Side-chain replacements in a minibinder against a DUF86 protein

The target was a DUF86 domain-containing protein from a Planctomycetota bacterium. Its site was a mostly helical surface with adjoining loops, where nonpolar side chains lay among many charged ones.

Target sequence: MNRALLAQKLAQIATCLEEMEPLLGTRLAEFRSTPGHFRLAERDVQLTVDSAVDVNNHLILEAGRQPPETYFDTFLALAQLGALSQALARKLARTTGLRNRIVHEYETVDLGVLHGALREFVRGYRQYIRAVRRRVGI

Starting binder, 90 residues: MMTAEELLRKLFDLIEQSSSNDSASFDQFTPDEQRQLVRKLKRLDDDFDAFDRFVEEQSGGDSPESRERARDILSWLLFFVKASLAKRLQ

Computed backbone of the complex, before any changes:
């Protein structure tokens, strides 16, 4: 198990969540009118999901299993391994849809949806960090 | 009168065909239909077997790419409903 790599990826996620925390208190009108806010949110959502999938794939390989082909399924696999609860894994798996929409459709991303998703996103990935750190001992 | 399932299929098709205006697609429904959609989507959020079954039906089971696209659309709809509730249906 490469504990240094896992710690680095979890620290990247934690930094993204810290950067998004001030945005949770913003009103939608301010968020829509402030490119620094919504551009930061888009970047940090993408980086959080991508870093978590890297962690997922590492843990799946360490358990002697083949990583699934989709980001979505890597979260479900962590629940099968006991690293995440089923409820948390299912919620986090759906964040891959938010990430995919951001990556593919910059000009069509609904900022109201992005803004409305941030609180649960940040909460869910804080739970993810705690669960993975406990599983790995870091 | 359309069932919640039929309403969701209609909304899903509108989102899949529309490239840029999710809010306008949702606004085509009456307030009562919007409430049915919200309740249906909340149940799919809580019942993963139902979520997965809907994805399989909408993808037609053609390919992994088709199933992933349907998962993305349905997941996006769950986020969209939460945002729309904060703005419109409270």
């Amino acid at each position: 198990m490469n504990r240094a790599l896992l710690a680095q990826k979890l620290a990247q996620i934690a930094t993204c969540l810290e950067e998004m925390e001030p945005l949770l208190g913003t009103r939608l009108a301010e968020f829509r009118s402030t490119p620094g806010h919504f551009r930061l949110a888009e970047r940090d959502v993408q980086l959080t999901v991508d870093s978590a999938v890297d962690v997922n794939n590492h843990l799946i390989l360490e358990a002697g299993r083949q990583p699934p082909e989709t980001y979505f399924d890597t979260f479900l696999a962590l629940a099968q391994l006991g690293a995440l609860s089923q409820a948390l894994a299912r919620k986090l798996a759906r964040t891959t849809g938010l990430r995919n929409r951001i990556v593919h459709e910059y000009e069509t991303v609904d900022l109201g949806v992005l803004h409305g998703a941030l609180r649960e996103f940040v909460r869910g990935y804080r739970q993810y960090i705690r669960a993975v750190r406990r599983r790995v001992g870091i | 009168m359309m069932t919640a399932e039929e309403l969701l299929r209609k909304l899903f098709d509108l989102i899949e065909q529309s490239s840029s205006n999710d809010s306008a697609s949702f606004d085509q429904f009456t307030p009562d239909e919007q409430r049915q959609l919200v309740r249906k989507l909340k149940r799919l959020d809580d019942d993963f077997d139902a979520f997965d079954r809907f994805v399989e039906e909408q993808s037609g089971g053609d390919s992994p790419e088709s199933r992933e696209r349907a998962r993305d659309i349905l997941s996006w709809l769950l986020f969209f409903v939460k945002a729309s509730l904060a703005k419109r249906l409270q």

All structures here were computed, and every effect on binding is a prediction, not a measurement. Each candidate was made from the reference, meaning the best design up to that point, and compared with it.

At the start, the binder's fifth helix supplied most of the interface. Binder W76 and F79 lay against target L98 and its neighbors, while binder D22, D45 and R71 formed salt bridges with target R101, R94 and D73, respectively.

The first candidate was W76F, which tended to worsen predicted binding. Binder W76 had rested against target L98, R101, D110 and V113. Phenylalanine touched target V109 in place of D110, the pose shifted, and the salt bridge from binder D22 to target R101 disappeared. A smaller ring with no polar group may have been a poor match for this partly charged patch.

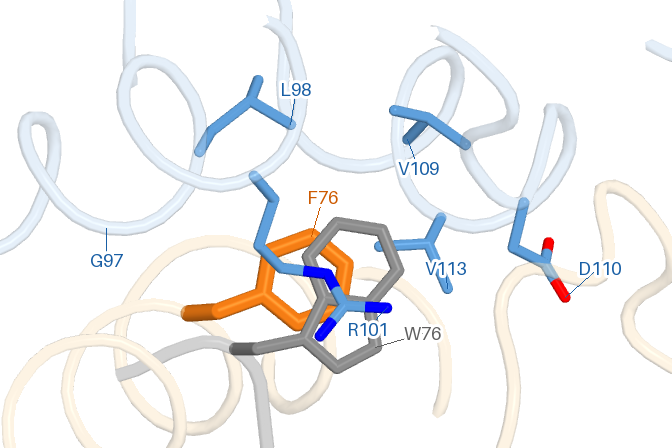
W76F near target L98, R101, V109, D110 and V113, with the old side chain in gray, the new one in orange and target residues in blue. In every panel, a dashed line is a polar contact in that particular model; only those that persist from model to model count as bonds in the text.

Modeled binding after D22E+F51Y was worse than that of the reference. In the second helix, binder E22 kept the salt bridge to target R101 but came close to the like charge of target D110. In the fourth helix, binder Y51 still met target F72 but lost the contact that phenylalanine had made with target R94. Either change could have contributed.

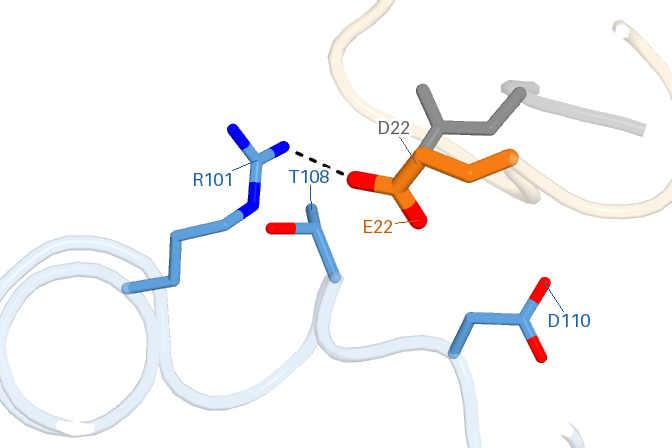
D22E with target R101, T108 and D110.

A quick pass on D22E alone suggested no change in predicted binding. The longer acid again paired with target R101 and approached target D110, apparently at little cost. This pointed to F51Y as the likelier liability in the previous pair. The starting design remained the reference.

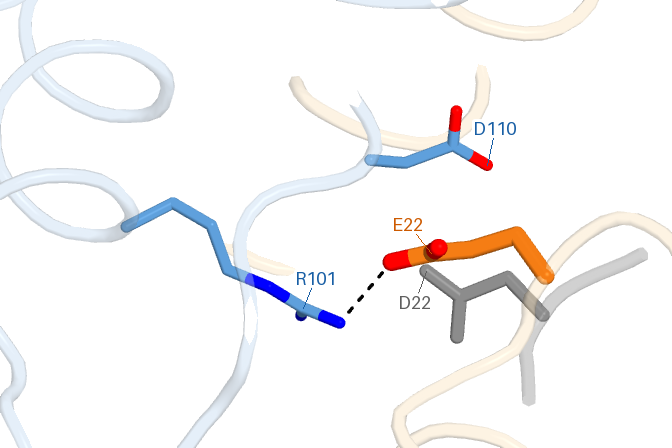
D22E with target R101 and D110.

The binder was changed by F48K+F79L, and the computed outcome was a large decline. Binder F48, in the fourth helix, had covered target F72, L76 and R90, and binder F79 had lain against target R94, T95, L98 and A117. The candidate could not be placed reliably on the target, so its contacts were unknown. Removing so much aromatic surface was a plausible cause, though the replacements could not be judged separately.

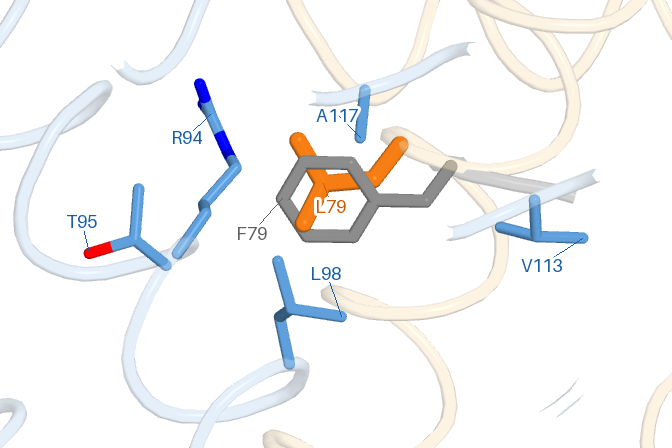
F79L with target R94, T95, L98, V113 and A117.

Once W76Y+L89A was introduced, the predicted interaction strengthened. Binder Y76 kept the ring contacts with target L98, R101 and V113 and added a hydrogen bond to the backbone of target D110. Binder position 89 had no lasting target contact before or after. Elsewhere, binder S19 gained a backbone hydrogen bond with target T108, and binder R69 paired with target E107 while nearing the like charge of R101. Tyrosine and tryptophan can donate a hydrogen bond and phenylalanine cannot, which may explain the results at position 76, although W76Y was not tested alone. This candidate became the reference.

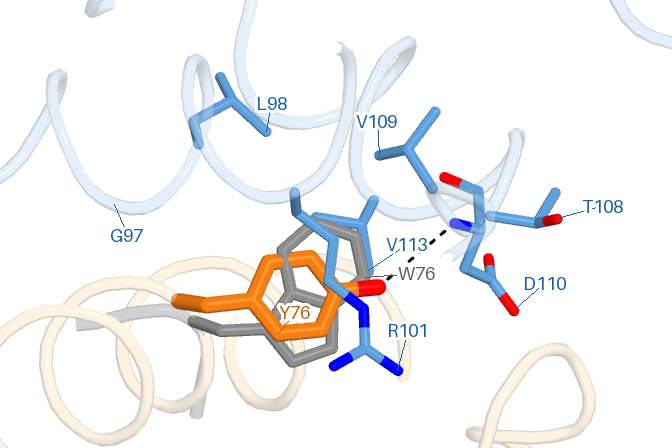
W76Y with target L98, R101, D110 and V113.

Under I15V+P31E, the modeled interface became neither stronger nor weaker. Binder I15, in the first helix, had only grazed target R101, whereas V15 made a backbone hydrogen bond to it. Binder position 31, in the third helix, stayed without a steady partner. Binder D22 and S23 gained backbone hydrogen bonds to target D110, and binder A83 left target V113. The new bonds brought no evident net benefit, and the replacements were not kept.

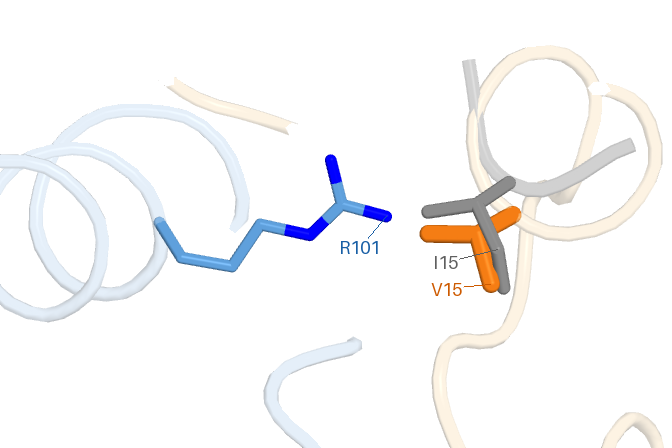
I15V with target R101.

Next came S20K+K82M, which tended to improve predicted binding. Binder S20, in a loop, had just brushed target T108. K20 lay against target Y106 and T108 and formed a backbone-to-backbone hydrogen bond with Y106. In the fifth helix, binder M82 traded the lysine's salt bridge with target E120 for packing against target G116, A117 and E120, a plausible fit for a flexible nonpolar chain. Closer packing at either site may have outweighed the polar contacts lost, among them the bridge from binder D22 to target R101. Both replacements were carried forward.

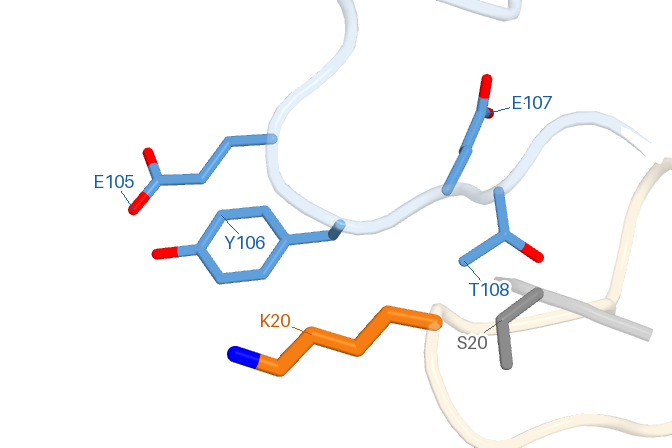
S20K with target E105, Y106, E107 and T108, the old binder laid onto the new pose.

Computed binding after F48P+D72S+F80V was better than that of the reference. Binder P48 stayed against target R90 but gave up target F72. In the fifth helix, binder S72 preserved the hydrogen bond to target N100, and binder V80 still touched target V113. The pose shifted: binder D22 regained target R101, and binder D22 and S23 made backbone hydrogen bonds to target D110, while binder K20 lost its bond to target Y106. The smaller side chains may have let the binder settle differently, but none could be singled out. All three entered the reference.

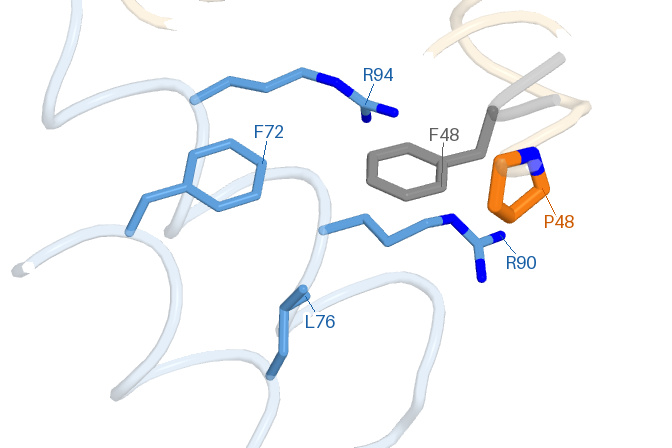
F48P with target F72, L76, R90 and R94.

On a quick pass, N21T+S23T seemed to hurt predicted binding badly. Binder loop position 21 only skimmed target D110 with either side chain. In the second helix, binder T23 kept the backbone hydrogen bond to target D110 but lost the one made by the serine side chain. Farther away, binder F79 lost touch with target K91 and E120. Threonine branches close to the backbone and may have strained this segment, but the local contacts hardly explained so large a drop.

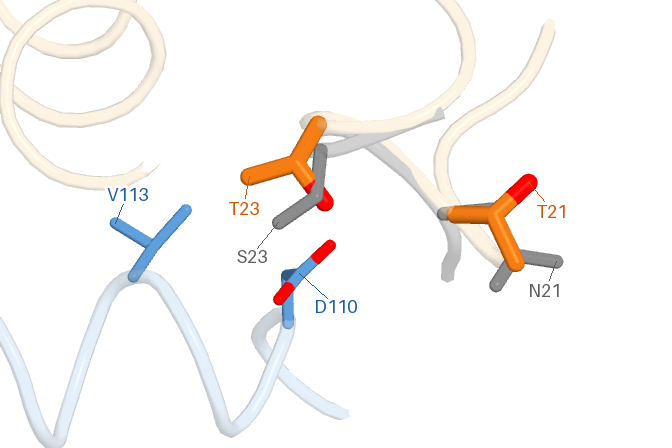
S23T and N21T with target D110 and V113.

The next change was S19R+N21T+G60P, and the outcome for modeled binding was a steep decline. Binder S19 had sat against target R101 and E105, with a backbone hydrogen bond to target D110. The bulky arginine made only glancing contacts in that region. Binder T21 remained marginal, and binder P60, in another loop, made no steady contact. Binder F79 again lost target K91 and E120. N21T was common to this candidate and the previous one, which made it a suspect without isolating it.

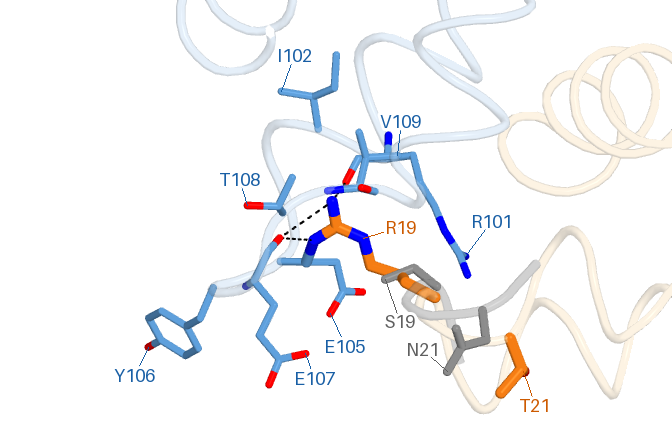
S19R and N21T with target R101, E105, Y106, E107 and T108.

Once I15E+S75W was introduced, the predicted interaction weakened greatly. Binder E15 formed a salt bridge with target R101 in place of a backbone hydrogen bond. Binder S75, in the fifth helix, had fitted against target R94, but tryptophan lay against target T70 and F72 instead. The pose moved, taking binder D22 off target R101 and breaking the backbone bonds from binder D22 and S23 to target D110. The large ring may have displaced the helix, or the new acid may have competed for the arginine.

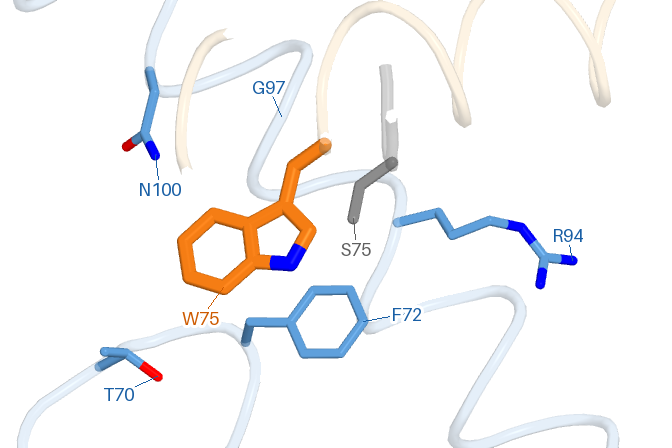
S75W with target T70, F72 and R94.

Under L78V, the computed interface became stronger. This fifth-helix position leaned on target R94 with either side chain, and the only other change was that binder F51 left target F72. The contacts did not explain the gain, although a shorter nonpolar chain might have left the arginine more room. As the sole replacement, L78V could take the credit, and it joined the reference.

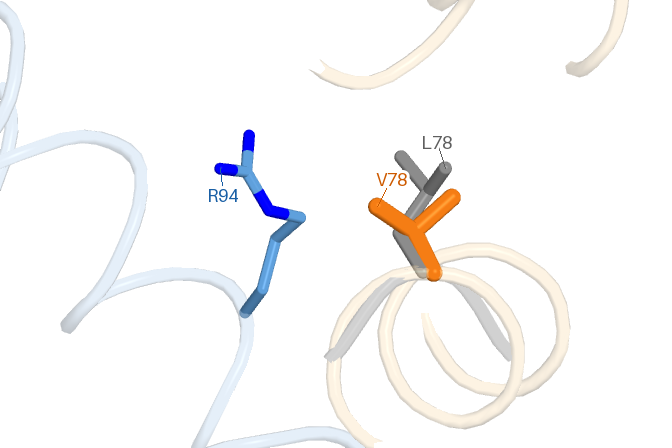
L78V with target R94.

The following candidate, S23N+F79N, tended to worsen predicted binding severely. Binder F79 had nestled among target K91, R94, T95, L98, E120 and F121, whereas asparagine reached only target A117. A small amide was probably a poor substitute in a pocket lined by nonpolar groups and the carbon stems of charged residues. Binder N23 also lost the side-chain hydrogen bond to target D110, so the cost may have been shared.

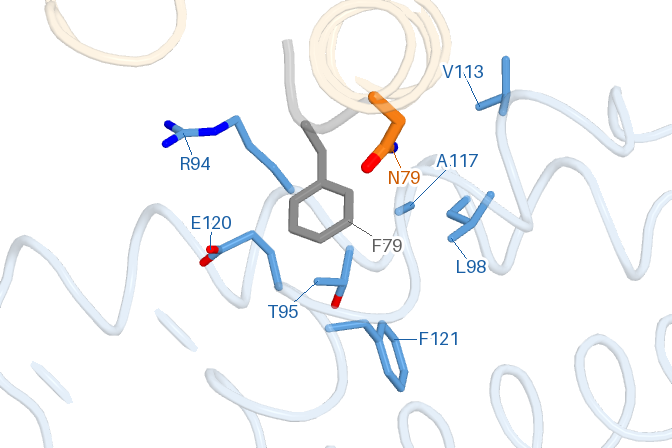
F79N with target R94, T95, L98, A117, E120 and F121.

Expected binding after D22E+F79Y was worse than that of the reference. Binder Y79 kept much of the pocket and hydrogen-bonded to the backbone of target F121, but no longer packed against target E120 or F121. Binder E22 had no steady contact, and binder S23 came away from target D110. D22E had been harmless in the starting design, but the newer pose may have had less room for it. The hydroxyl's own effect remained unresolved.

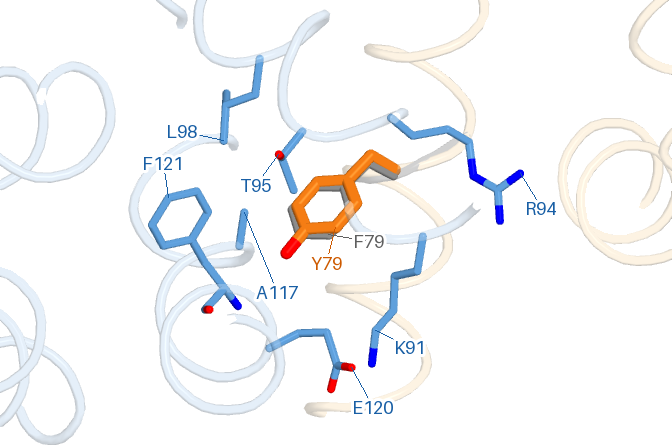
F79Y with target K91, R94, T95, L98, E120 and F121.

A quick look at K20R+N21M suggested harm to modeled binding. Binder R20 lay against target T108, where the lysine had most recently met target E107, and binder M21 lost the faint contact with target D110. Backbone hydrogen bonds from binder I15 to target R101 and from binder D22 to target D110 also vanished. This suggested that the loop mattered partly through how it positioned its neighbors.

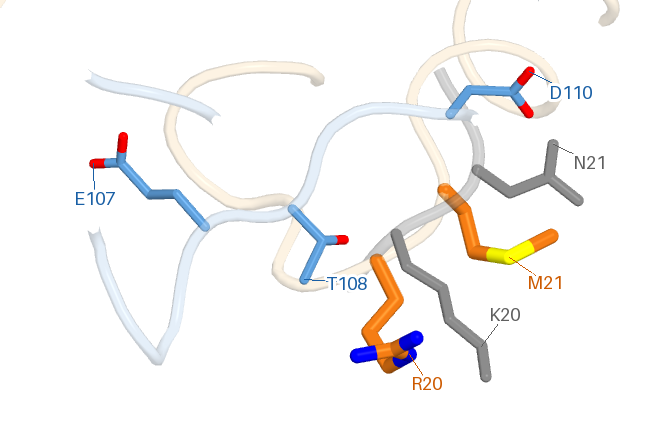
K20R and N21M with target E107, T108 and D110.

The binder then received R71Y+Q90Y, and the predicted outcome was a large decline. Binder R71, in the fifth helix, had hydrogen-bonded to target T70, rested against target F72 and formed a salt bridge with target D73. Tyrosine, lacking the charge and flexibility, kept none of these, and binder E68 also left target T70. At the binder's end, Y90 settled against target R123, which the glutamine had only grazed. Losing the arginine seemed the likelier cause.

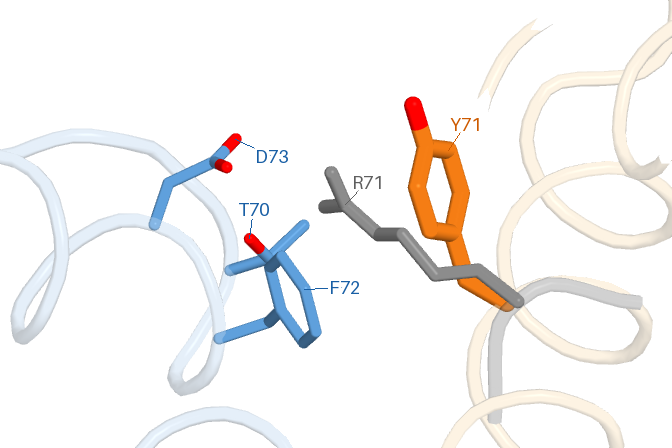
R71Y with target T70, F72 and D73.

Once K20H+S23T+E68D was introduced, the computed interaction persisted about as before. Binder H20 kept its contact with target E107 and added a hydrogen bond, while the shorter binder D68, in the fifth helix, nearly lost target T70. These effects may have offset each other. Binder T23 held target D110 through backbone and side chain this time, so threonine there was not necessarily harmful, and suspicion of N21T grew. The reference was unchanged.

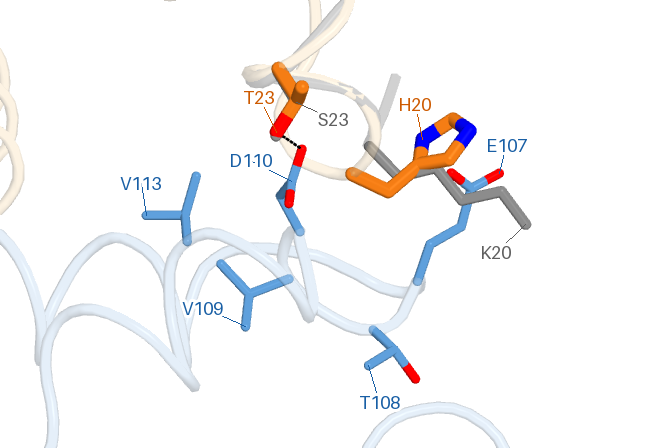
K20H and S23T with target E107, T108 and D110.

Under D22E+A83V, the modeled interface became much weaker. Binder E22 lost target R101 and D110 and only brushed target T108, and binder S23 again let go of target D110. In the fifth helix, binder A83 had sat against target A117 and E120, whereas valine scarcely reached target G116. The branched side chain may have been too bulky for that close approach, adding to the disruption around binder position 22.

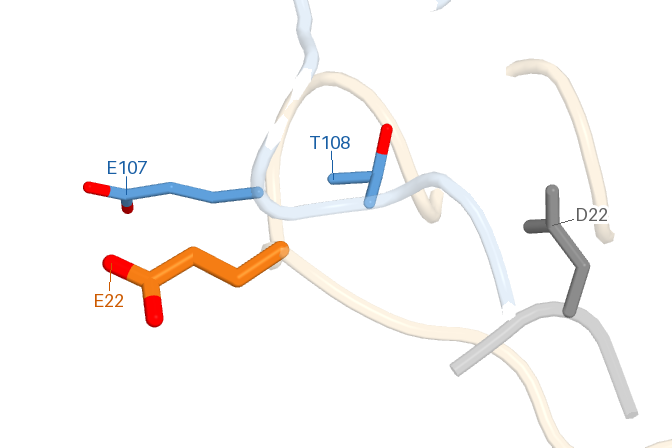
D22E with target E107 and T108, the old binder laid onto the new pose.

The best design overall was the reference established by L78V, which carried S20K+F48P+D72S+W76Y+L78V+F80V+K82M+L89A. It was predicted to bind far better than the start, and its interface was modeled with confidence.

Final sequence: MMTAEELLRKLFDLIEQSSKNDSASFDQFTPDEQRQLVRKLKRLDDDPDAFDRFVEEQSGGDSPESRERARSILSYLVFVVMASLAKRAQ

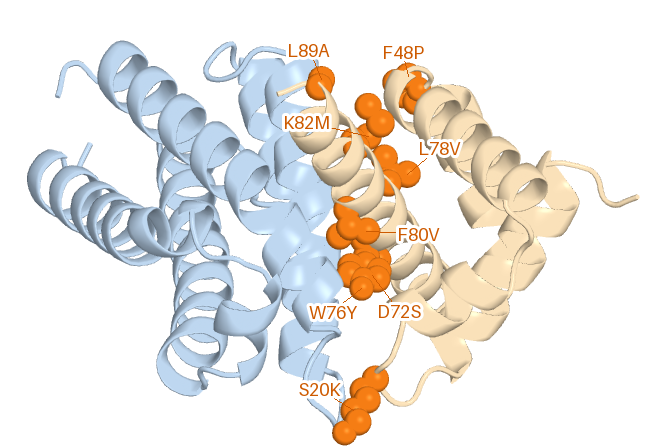
The whole final complex, with the target in pale blue, the binder in pale orange and side chains that differ from the start as orange spheres.

The predictions favored a binder whose fifth helix presented two aromatic anchors: phenylalanine at 79, in the pocket around target T95, L98 and F121, and a ring with a hydrogen-bond donor, preferably tyrosine, at 76 beside target L98, R101 and V113. Around them they favored compact binder side chains, namely S72, S75, V78, V80 and A83, with P48 in the neighboring helix. Of these, only V78 was tested alone.

At the polar edges, the favored design kept binder R71 against target T70, F72 and D73, binder D45 paired with target R94, and the short side chains of binder D22 and S23 beside target R101 and D110. The predictions argued against removing the ring at binder position 79 or the arginine at 71, adding bulk at 19, 75 or 83, putting tyrosine at 51, replacing N21, or lengthening D22 once its backbone had engaged target D110. These cautions rested on combined replacements, so they applied most firmly to the combinations tried.